Q: How does a small helical binder grip a surface where nonpolar side chains lie among charged groups and exposed backbone? That is the problem posed by this YqbF C-terminal domain-containing protein from Bacillaceae.

The target sequence is: MPKYIAKAYLVKNGKVIQTDNEVELTEEEAKRLGDKVEAVDPKENDGEGAAGNGKGEDMYTEASIKKLSADEQKAIVEQLEGDLSELTNEEKRINFILENQ

The starting 94-residue minibinder is: SMFRKVYNIARGVAKVFKKMRTAREFLRALDDMIESLKELGDDDLADLLKSVHTTISNNAGPDASMKDVFKTIMTKVPKEYGKFLITFKQAVNQ

Predicted structure:
Amino acid sequence: MPKYIAKAYLVKNGKVIQTDNEVELTEEEAKRLGDKVEAVDPKENDGEGAAGNGKGEDMYTEASIKKLSADEQKAIVEQLEGDLSELTNEEKRINFILENQ
Amino acid sequence: SMFRKVYNIARGVAKVFKKMRTAREFLRALDDMIESLKELGDDDLADLLKSVHTTISNNAGPDASMKDVFKTIMTKVPKEYGKFLITFKQAVNQ
Repeated sequence: MPKYIAKAYLVKNGKVIQTDNEVELTEEEAKRLGDKVEAVDPKENDGEGAAGNGKGEDMYTEASIKKLSADEQKAIVEQLEGDLSELTNEEKRINFILENQ
Repeated sequence: SMFRKVYNIARGVAKVFKKMRTAREFLRALDDMIESLKELGDDDLADLLKSVHTTISNNAGPDASMKDVFKTIMTKVPKEYGKFLITFKQAVNQ
């Protein structure tokens, strides 16, 4: 069964699916949900939708930030006006991004 | 079964509730969940969450604290949703 990423809070079979979590949906269910889901491409594991391009601001998760290189994490910190001299390890950068996004 | 779905949704809603700061934030999350339920054909669960949403909307301001929202849910959501209310209360207090 195809997998999708939730772009809003969803409920399937009584279970609440939080934003950015995976959910298994039939194609018909995904069509009905429309832009509230995004298809998962098995060949692309790079956190599609990280750029804000007309759908509002994208949200990072701890998992998606961990997949980024240190240089990529630092770029996001700079975009959020963080102080890289204080955010010297991955855990500090992750926490800063989650709190300031 | 409907009992299991009510149990699961109450626990899931409680997790979302614990992440919110104001009634406005929680109502937006409830709107998303209600729309999802309607689109996927769970009209009974959609009605349940709509009753919760309406109760909050009518009895709490959009900037109300989550303490006030919790009190509103527990005192003013119709008692026919008691299974939801009991499970929700337990999950929030975990």

A: It has to cover the nonpolar patches while leaving polar groups a partner or access to water. Structures and outcomes here are all computed predictions, with no laboratory measurement behind them. Each binder mutant is built from the current lead, initially the starting design, and compared with it.

Q: What does A29I+M33Y do? In the binder's second helix, Ala29 rests on target Tyr9, and Met33 on target Tyr9, Val11 and Val16.

A: The mutant ranks far worse, and no reliable bound arrangement emerges. Both side chains grow, so crowding around target Tyr9 is plausible, though neither change can be singled out.

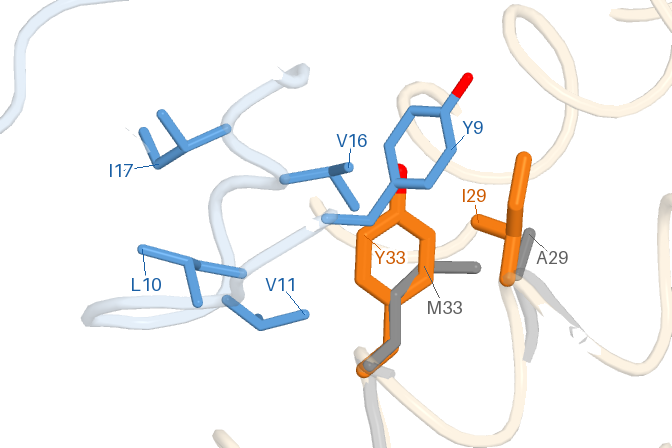
A29I+M33Y is laid onto the earlier pose near target Tyr9, Val11 and Val16, with old side chains gray, new ones orange and target residues blue. These views use one predicted model apiece and draw its polar contacts as dashes; only those that persist from model to model count as bonds in the text.

Q: And M33L+E39Y? Met33 covers that same patch, while Glu39, farther along the helix, only grazes target Arg32 and Leu33.

A: This pair is expected to reduce affinity. Leu33 of the binder keeps methionine's partners, Tyr39 lies against target Leu33 and Lys36, and binder Asp32 gains a salt bridge to that lysine. These contacts don't explain the decline.

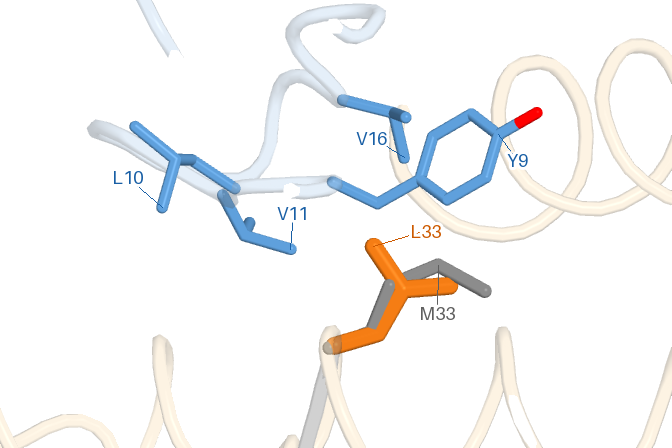
M33L is shown beside target Tyr9, Val11 and Val16.

Q: What about E80K, in a binder loop where Glu80 has no lasting contact with the target?

A: It ranks about the same, so the starting design stays. Lys80 finds no partner either, which probably makes the charge reversal unimportant.

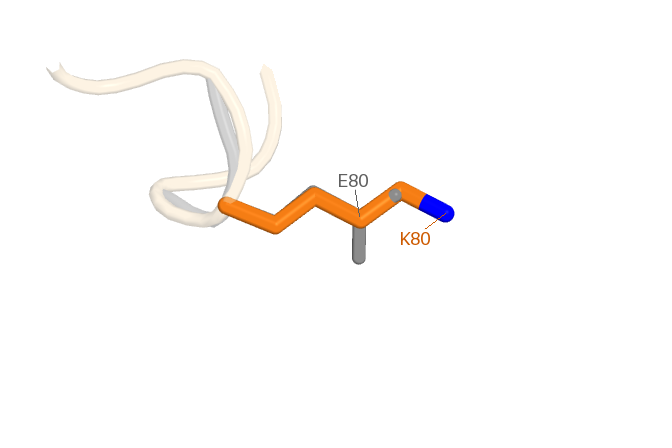
E80K is shown with no target residue close enough to draw.

Q: Ser36, in the binder's second helix, touches target Leu10 and hydrogen-bonds to the backbone of target Val11. How does S36L fare?

A: It is predicted to bind far more weakly, and cannot be placed on the target with confidence. Leucine has no hydroxyl for that bond and is probably too bulky to sit so near the target's backbone.

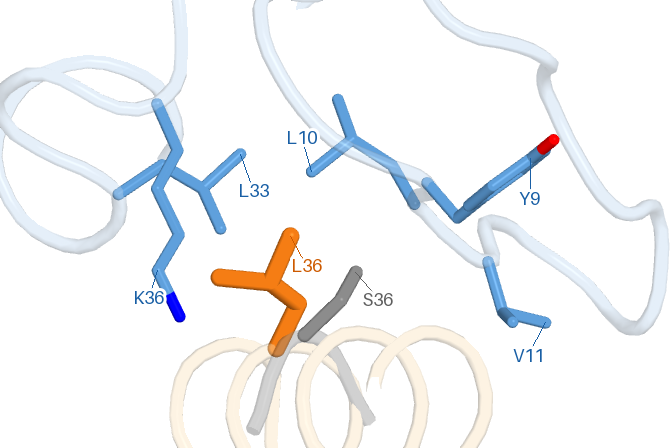
S36L is laid onto the earlier pose near target Leu10 and Val11.

Q: In the binder's first helix, Val16 leans on target Tyr9 and Lys19 hydrogen-bonds to target Gln18. What follows from V16W+K19L?

A: The modelled interaction gets much weaker, leaving no dependable picture of the complex. Tryptophan may overfill the space beside the tyrosine, and leucine cannot replace lysine's side-chain hydrogen bond. Either could be responsible.

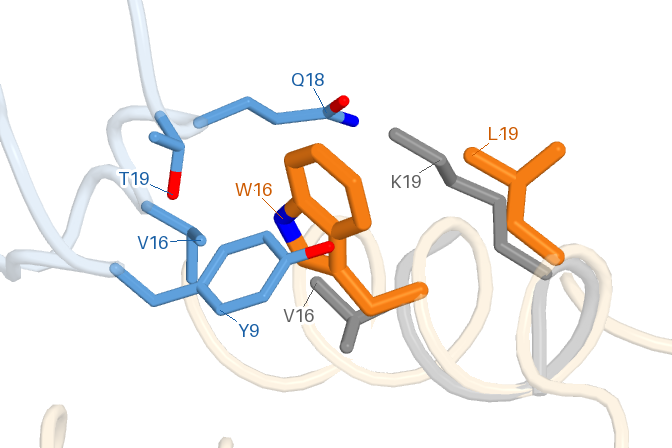
V16W+K19L is laid onto the earlier pose near target Tyr9 and Gln18.

Q: How about E39A+L40M? Glu39 skims the target, and its neighbor Leu40 meets target Lys12, Glu29 and Leu33.

A: Predicted affinity is essentially unchanged. Ala39 touches target Arg32 and Leu33, with a backbone hydrogen bond to the arginine, while Met40 trades target Lys12 for Leu25. The rearranged contacts seem to offer no net benefit, and neither change is kept.

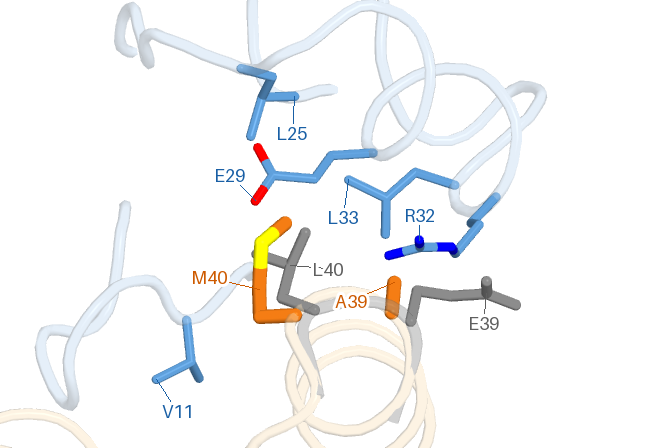
E39A+L40M is shown with target Leu25, Glu29, Arg32 and Leu33.

Q: And Y7I+E39L? Tyr7, in the binder's first helix, has no steady partner, and Glu39 has only its light touch on target Arg32 and Leu33.

A: This mutant ranks better and becomes the current lead. Ile7 makes no steady contact, while Leu39 settles against target Leu33 and Lys36. Leucine plausibly suits the target's leucine and the hydrocarbon stem of its lysine, although the two changes aren't separated.

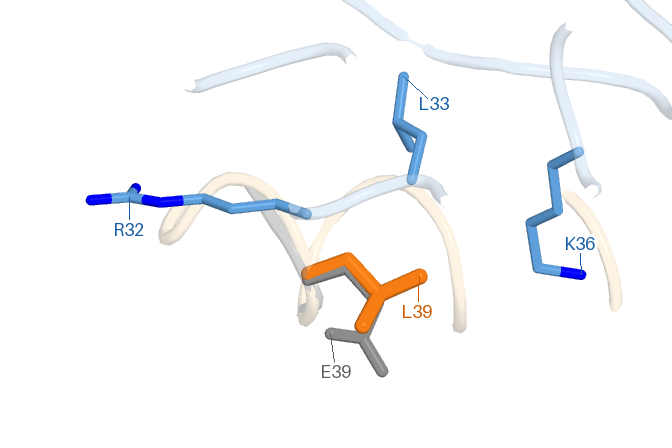
E39L is shown beside target Arg32, Leu33 and Lys36.

Q: What happens with K15I+L39W? Binder Lys15, in the first helix, brushes target Gln18, and Leu39 holds the contacts just described.

A: A large loss of affinity is expected. Ile15 still only brushes the glutamine, Trp39 lies on target Arg32 instead, and the binder shifts. The broad ring may not fit where leucine does, but a contribution from K15I remains possible.

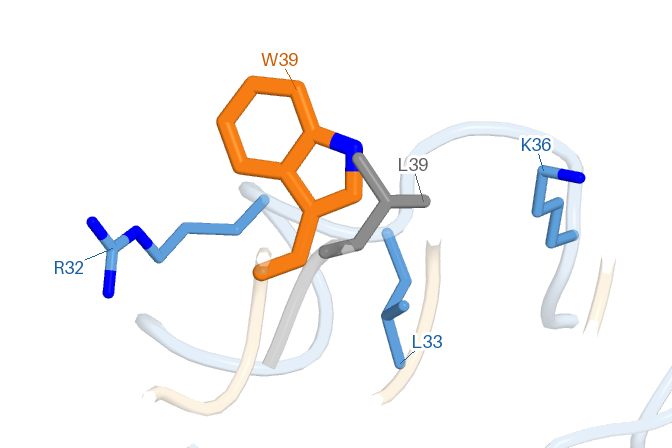
L39W is shown beside target Arg32, Leu33 and Lys36.

Q: What of E80K+K83L? Neither Glu80 nor Lys83, in the binder's fifth helix, steadily touches the target.

A: The mutant is predicted to bind more tightly, and both changes join the current lead. Leu83 nestles against target Tyr60, Ile76 and Gln79, with a backbone hydrogen bond to the glutamine. Binder Phe3, Phe84 and Ile86 also gain contacts. Lys80 merely skims target Glu78 and Gln79, and E80K alone is neutral in the starting design, so nonpolar packing by Leu83 is the likelier cause.

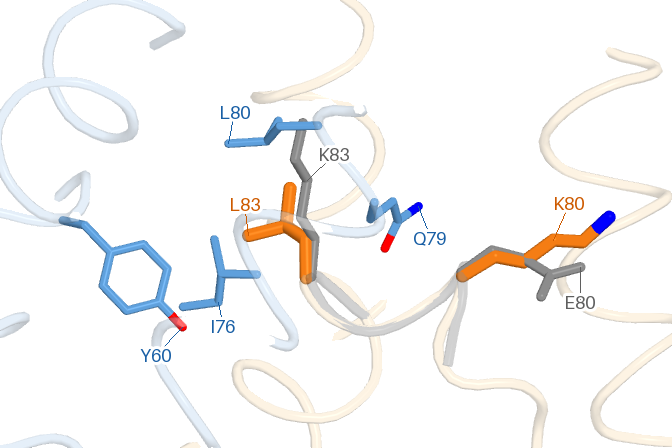
E80K+K83L is shown with target Tyr60, Ile76, Gln79 and Leu80.

Q: Binder Ile7 now touches target Tyr60. What does restoring tyrosine with I7Y do?

A: The modelled interaction gets stronger, making this the current lead. Tyr7 reaches both Met59 and Tyr60 of the target, probably because its ring offers them a broader face. A position with no partner in the starting design can thus matter once its surroundings differ.

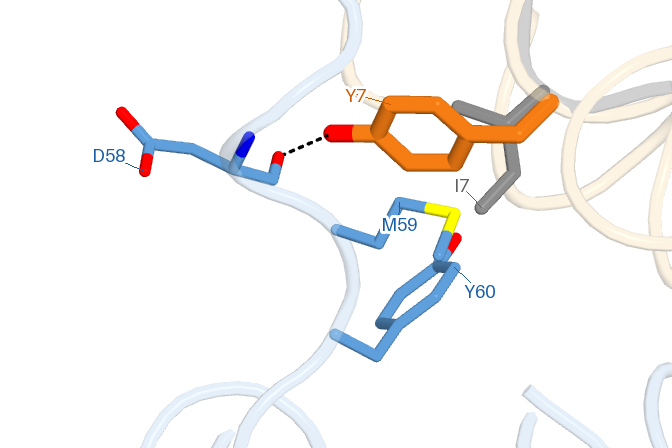
I7Y is shown beside target Asp58, Met59 and Tyr60.

Q: Phe3, in the binder's first helix, sits among target Met59, Tyr60, Leu80, Ile97, Asn100 and Gln101. Binder loop residue Lys79 grazes target Ala75, Glu78 and Gln79. How does F3R+K79L compare?

A: It ranks worse. Arg3 hydrogen-bonds to the backbone of target Asn100 but gives up Met59, Tyr60 and Ile97, while Leu79 stays peripheral. New hydrogen bonds, including ones from binder Arg4 and Thr87, apparently fail to repay the lost nonpolar packing.

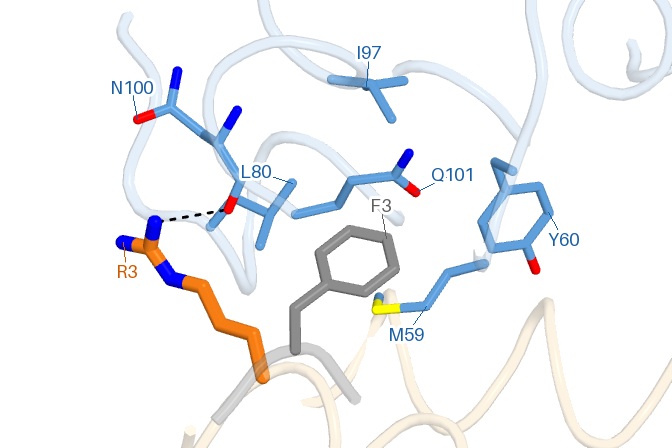
F3R is shown among target Met59, Tyr60, Leu80, Ile97, Asn100 and Gln101.

Q: And F3E+Y81N, which replaces that same phenylalanine along with a loop tyrosine resting on target Gln79?

A: Predicted binding is far weaker. The binder moves, Glu3 scarcely reaches target Gln79, and Asn81 has no stable partner. A carboxylate is costly to bury in a largely nonpolar site, though losing the tyrosine may also count.

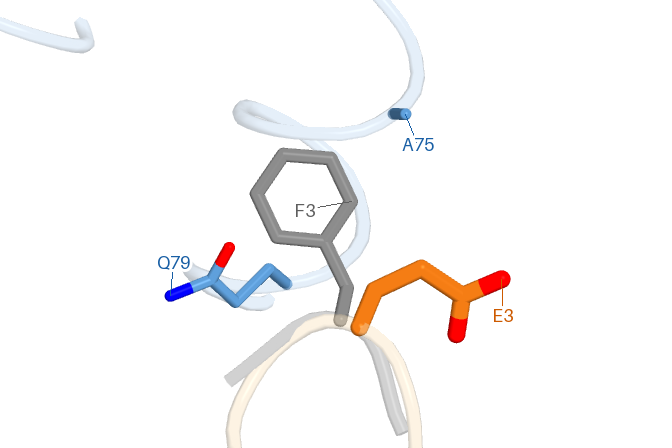
F3E is shown with target Ala75 and Gln79, the old binder laid onto the new pose.

Q: What about F3E+N58K? Here Phe3 changes alongside Asn58, which sits in the binder's third helix without a regular target contact.

A: It too ranks far worse. The binder is again displaced, and neither new residue holds on to the target. F3E is common to both mutants, making it the likely cause, although it never appears alone.

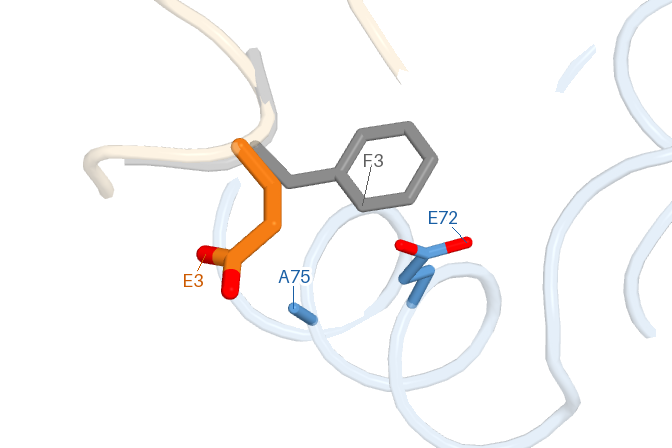
F3E is shown with target Glu72 and Ala75, the old binder laid onto the new pose.

Q: Ile9, in the binder's first helix, touches target Val11 and Gly14 and shares a backbone-to-backbone hydrogen bond with the glycine. With binder Tyr81 on target Gln79, what does I9V+Y81L do?

A: The modelled interaction holds about steady, and the current lead stays. Val9 keeps the hydrogen bond but loses the packing, and Leu81 only brushes the glutamine. Those side-chain contacts appear dispensable, at least with nonpolar replacements.

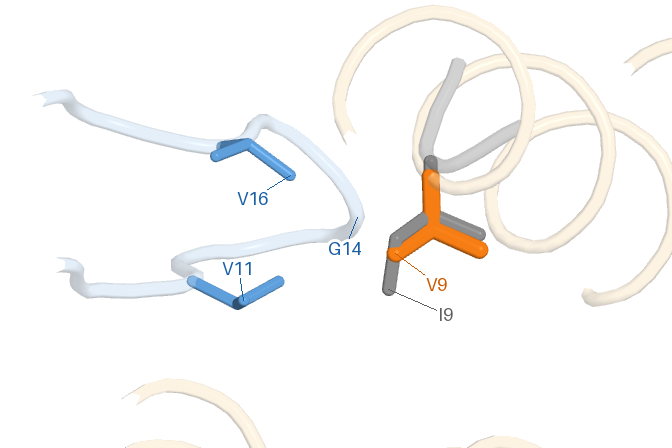
I9V is shown beside target Val11, Gly14 and Val16.

Q: How does D32F+L83K fare? Asp32, in the binder's second helix, lies against target Ala8 and Tyr9, and Leu83 against target Ile76 and Gln79.

A: It is expected to reduce affinity sharply. Phe32 keeps the same partners. Lys83 retains the backbone bond to target Gln79 and touches Tyr60 but leaves Ile76, while binder Phe3 loses target Ile97 and Asn100. This fits a preference for leucine at 83, though D32F may share the blame.

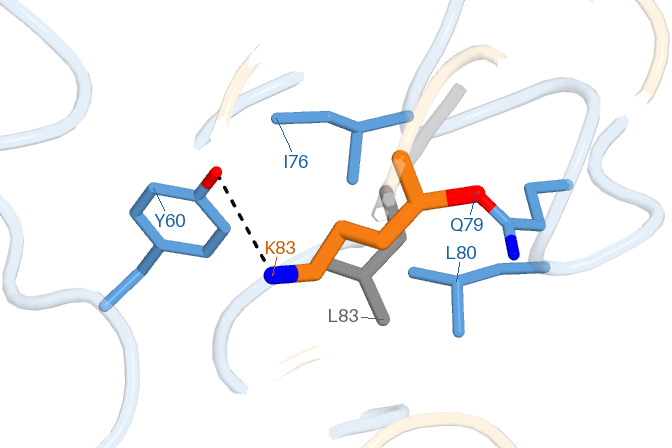
L83K is shown with target Tyr60, Ile76, Gln79 and Leu80.

Q: And N8E+M33L? Asn8, in the binder's first helix, touches target Lys15, while Met33 now covers target Val11 and Val16.

A: The ranking hardly moves, so neither is adopted. Glu8 meets target Gly14 and Lys15 without forming a salt bridge, and binder Leu33 covers both valines plus target Tyr9. Leucine seems an adequate substitute here, hinting that the decline with M33L+E39Y comes from the tyrosine or the different background.

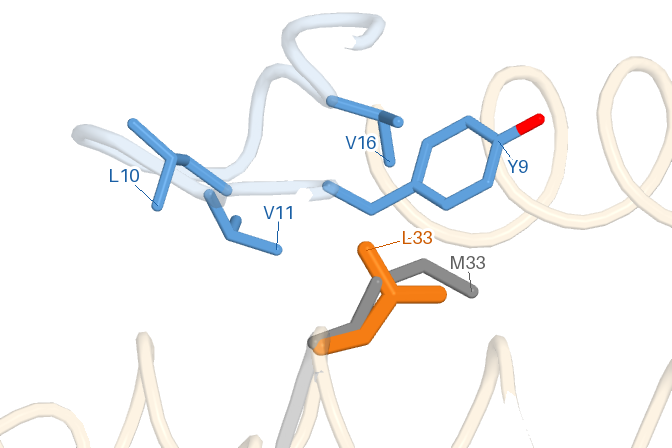
M33L is shown beside target Tyr9, Leu10, Val11 and Val16.

Q: What comes of I9D+K15H? Binder Ile9 sits against target Val11 and Gly14, while binder Lys15 now lacks a steady partner.

A: The mutant is predicted to bind much more weakly. Asp9 hardly reaches the glycine, losing both the packing and the backbone bond, and His15 just grazes target Gln18. Since valine is tolerated at 9, the likely trouble is a charge beside the target's nonpolar strand, though I9D isn't isolated.

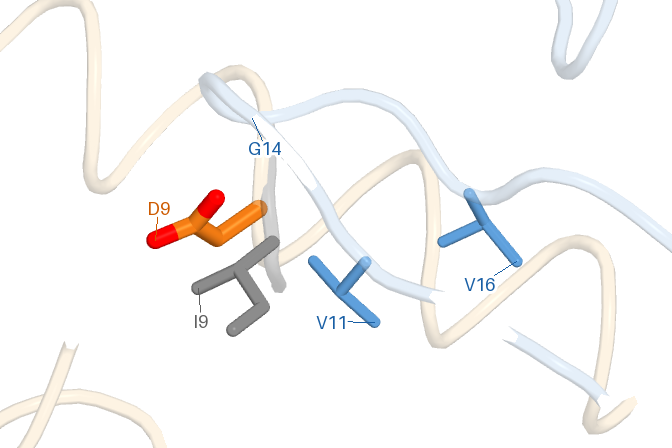
I9D is shown beside target Val11, Gly14 and Val16.

Q: What if that unpartnered binder lysine alone changes, as K15D?

A: Expected affinity stays about level, and the change isn't kept. Asp15 only skims target Gln18, suggesting that this position is too peripheral for its charge to matter much.

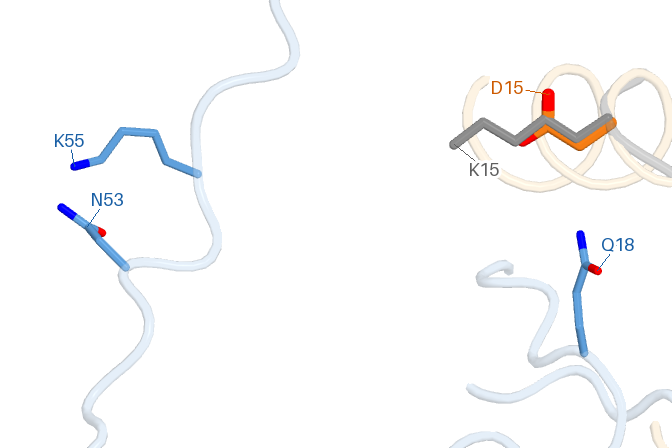
K15D is shown with target Gln18, Asn53 and Lys55.

Q: And K80T, where the binder's loop lysine lightly touches target Glu78 and Gln79?

A: It ranks alongside the current lead, which stays in place. Thr80 makes the same glancing contacts, consistent with a position that tolerates various polar side chains.

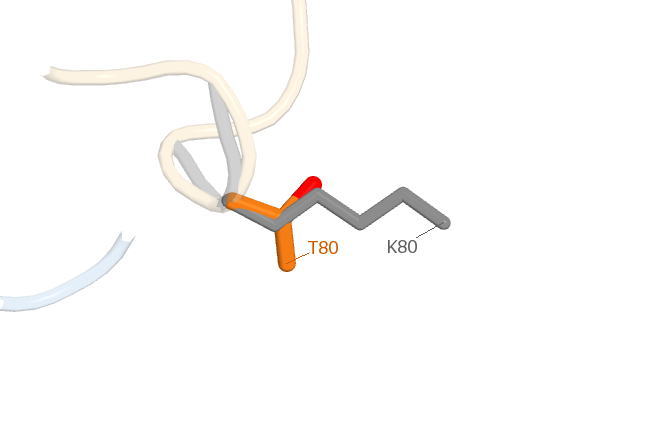
K80T is shown with no target residue close enough to draw.

Q: Which design ranks best overall?

A: The one reached with I7Y, which ranks far better than the start and differs from it by E39L+E80K+K83L.

Its sequence is: SMFRKVYNIARGVAKVFKKMRTAREFLRALDDMIESLKLLGDDDLADLLKSVHTTISNNAGPDASMKDVFKTIMTKVPKKYGLFLITFKQAVNQ

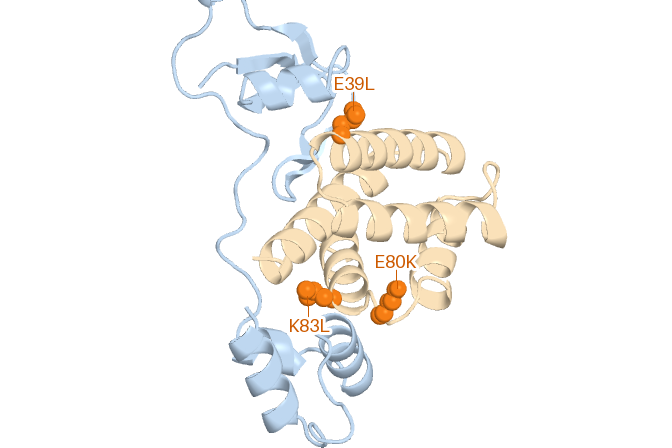
The whole final complex has the target in pale blue and the binder in pale orange, with side chains that differ from the start as orange spheres.

Q: What does this target want from a binder?

A: The predictions favor covering two regions. Around target Tyr9, Val11 and Val16, they favor binder Ser36 for its hydrogen bond to the backbone, flanked by modest nonpolar residues: isoleucine or valine at 9, methionine or possibly leucine at 33, and Val16 and Ala29. Nearby, binder Lys19 bonds to target Gln18, and Leu39 suits target Leu33 and Lys36.

Around target Met59, Tyr60, Ile76 and Leu80, they favor the binder's aromatic Phe3 and Tyr7 and its aliphatic Leu83, supported by backbone hydrogen bonds to target Gln79. Binder position 80 is permissive, and 15 accepts either charge.

They disfavor leucine at 36 and, on the less certain evidence of paired changes, charges at 3, 9 or 83, extra bulk at 16 or 29, and large rings at 33 or 39.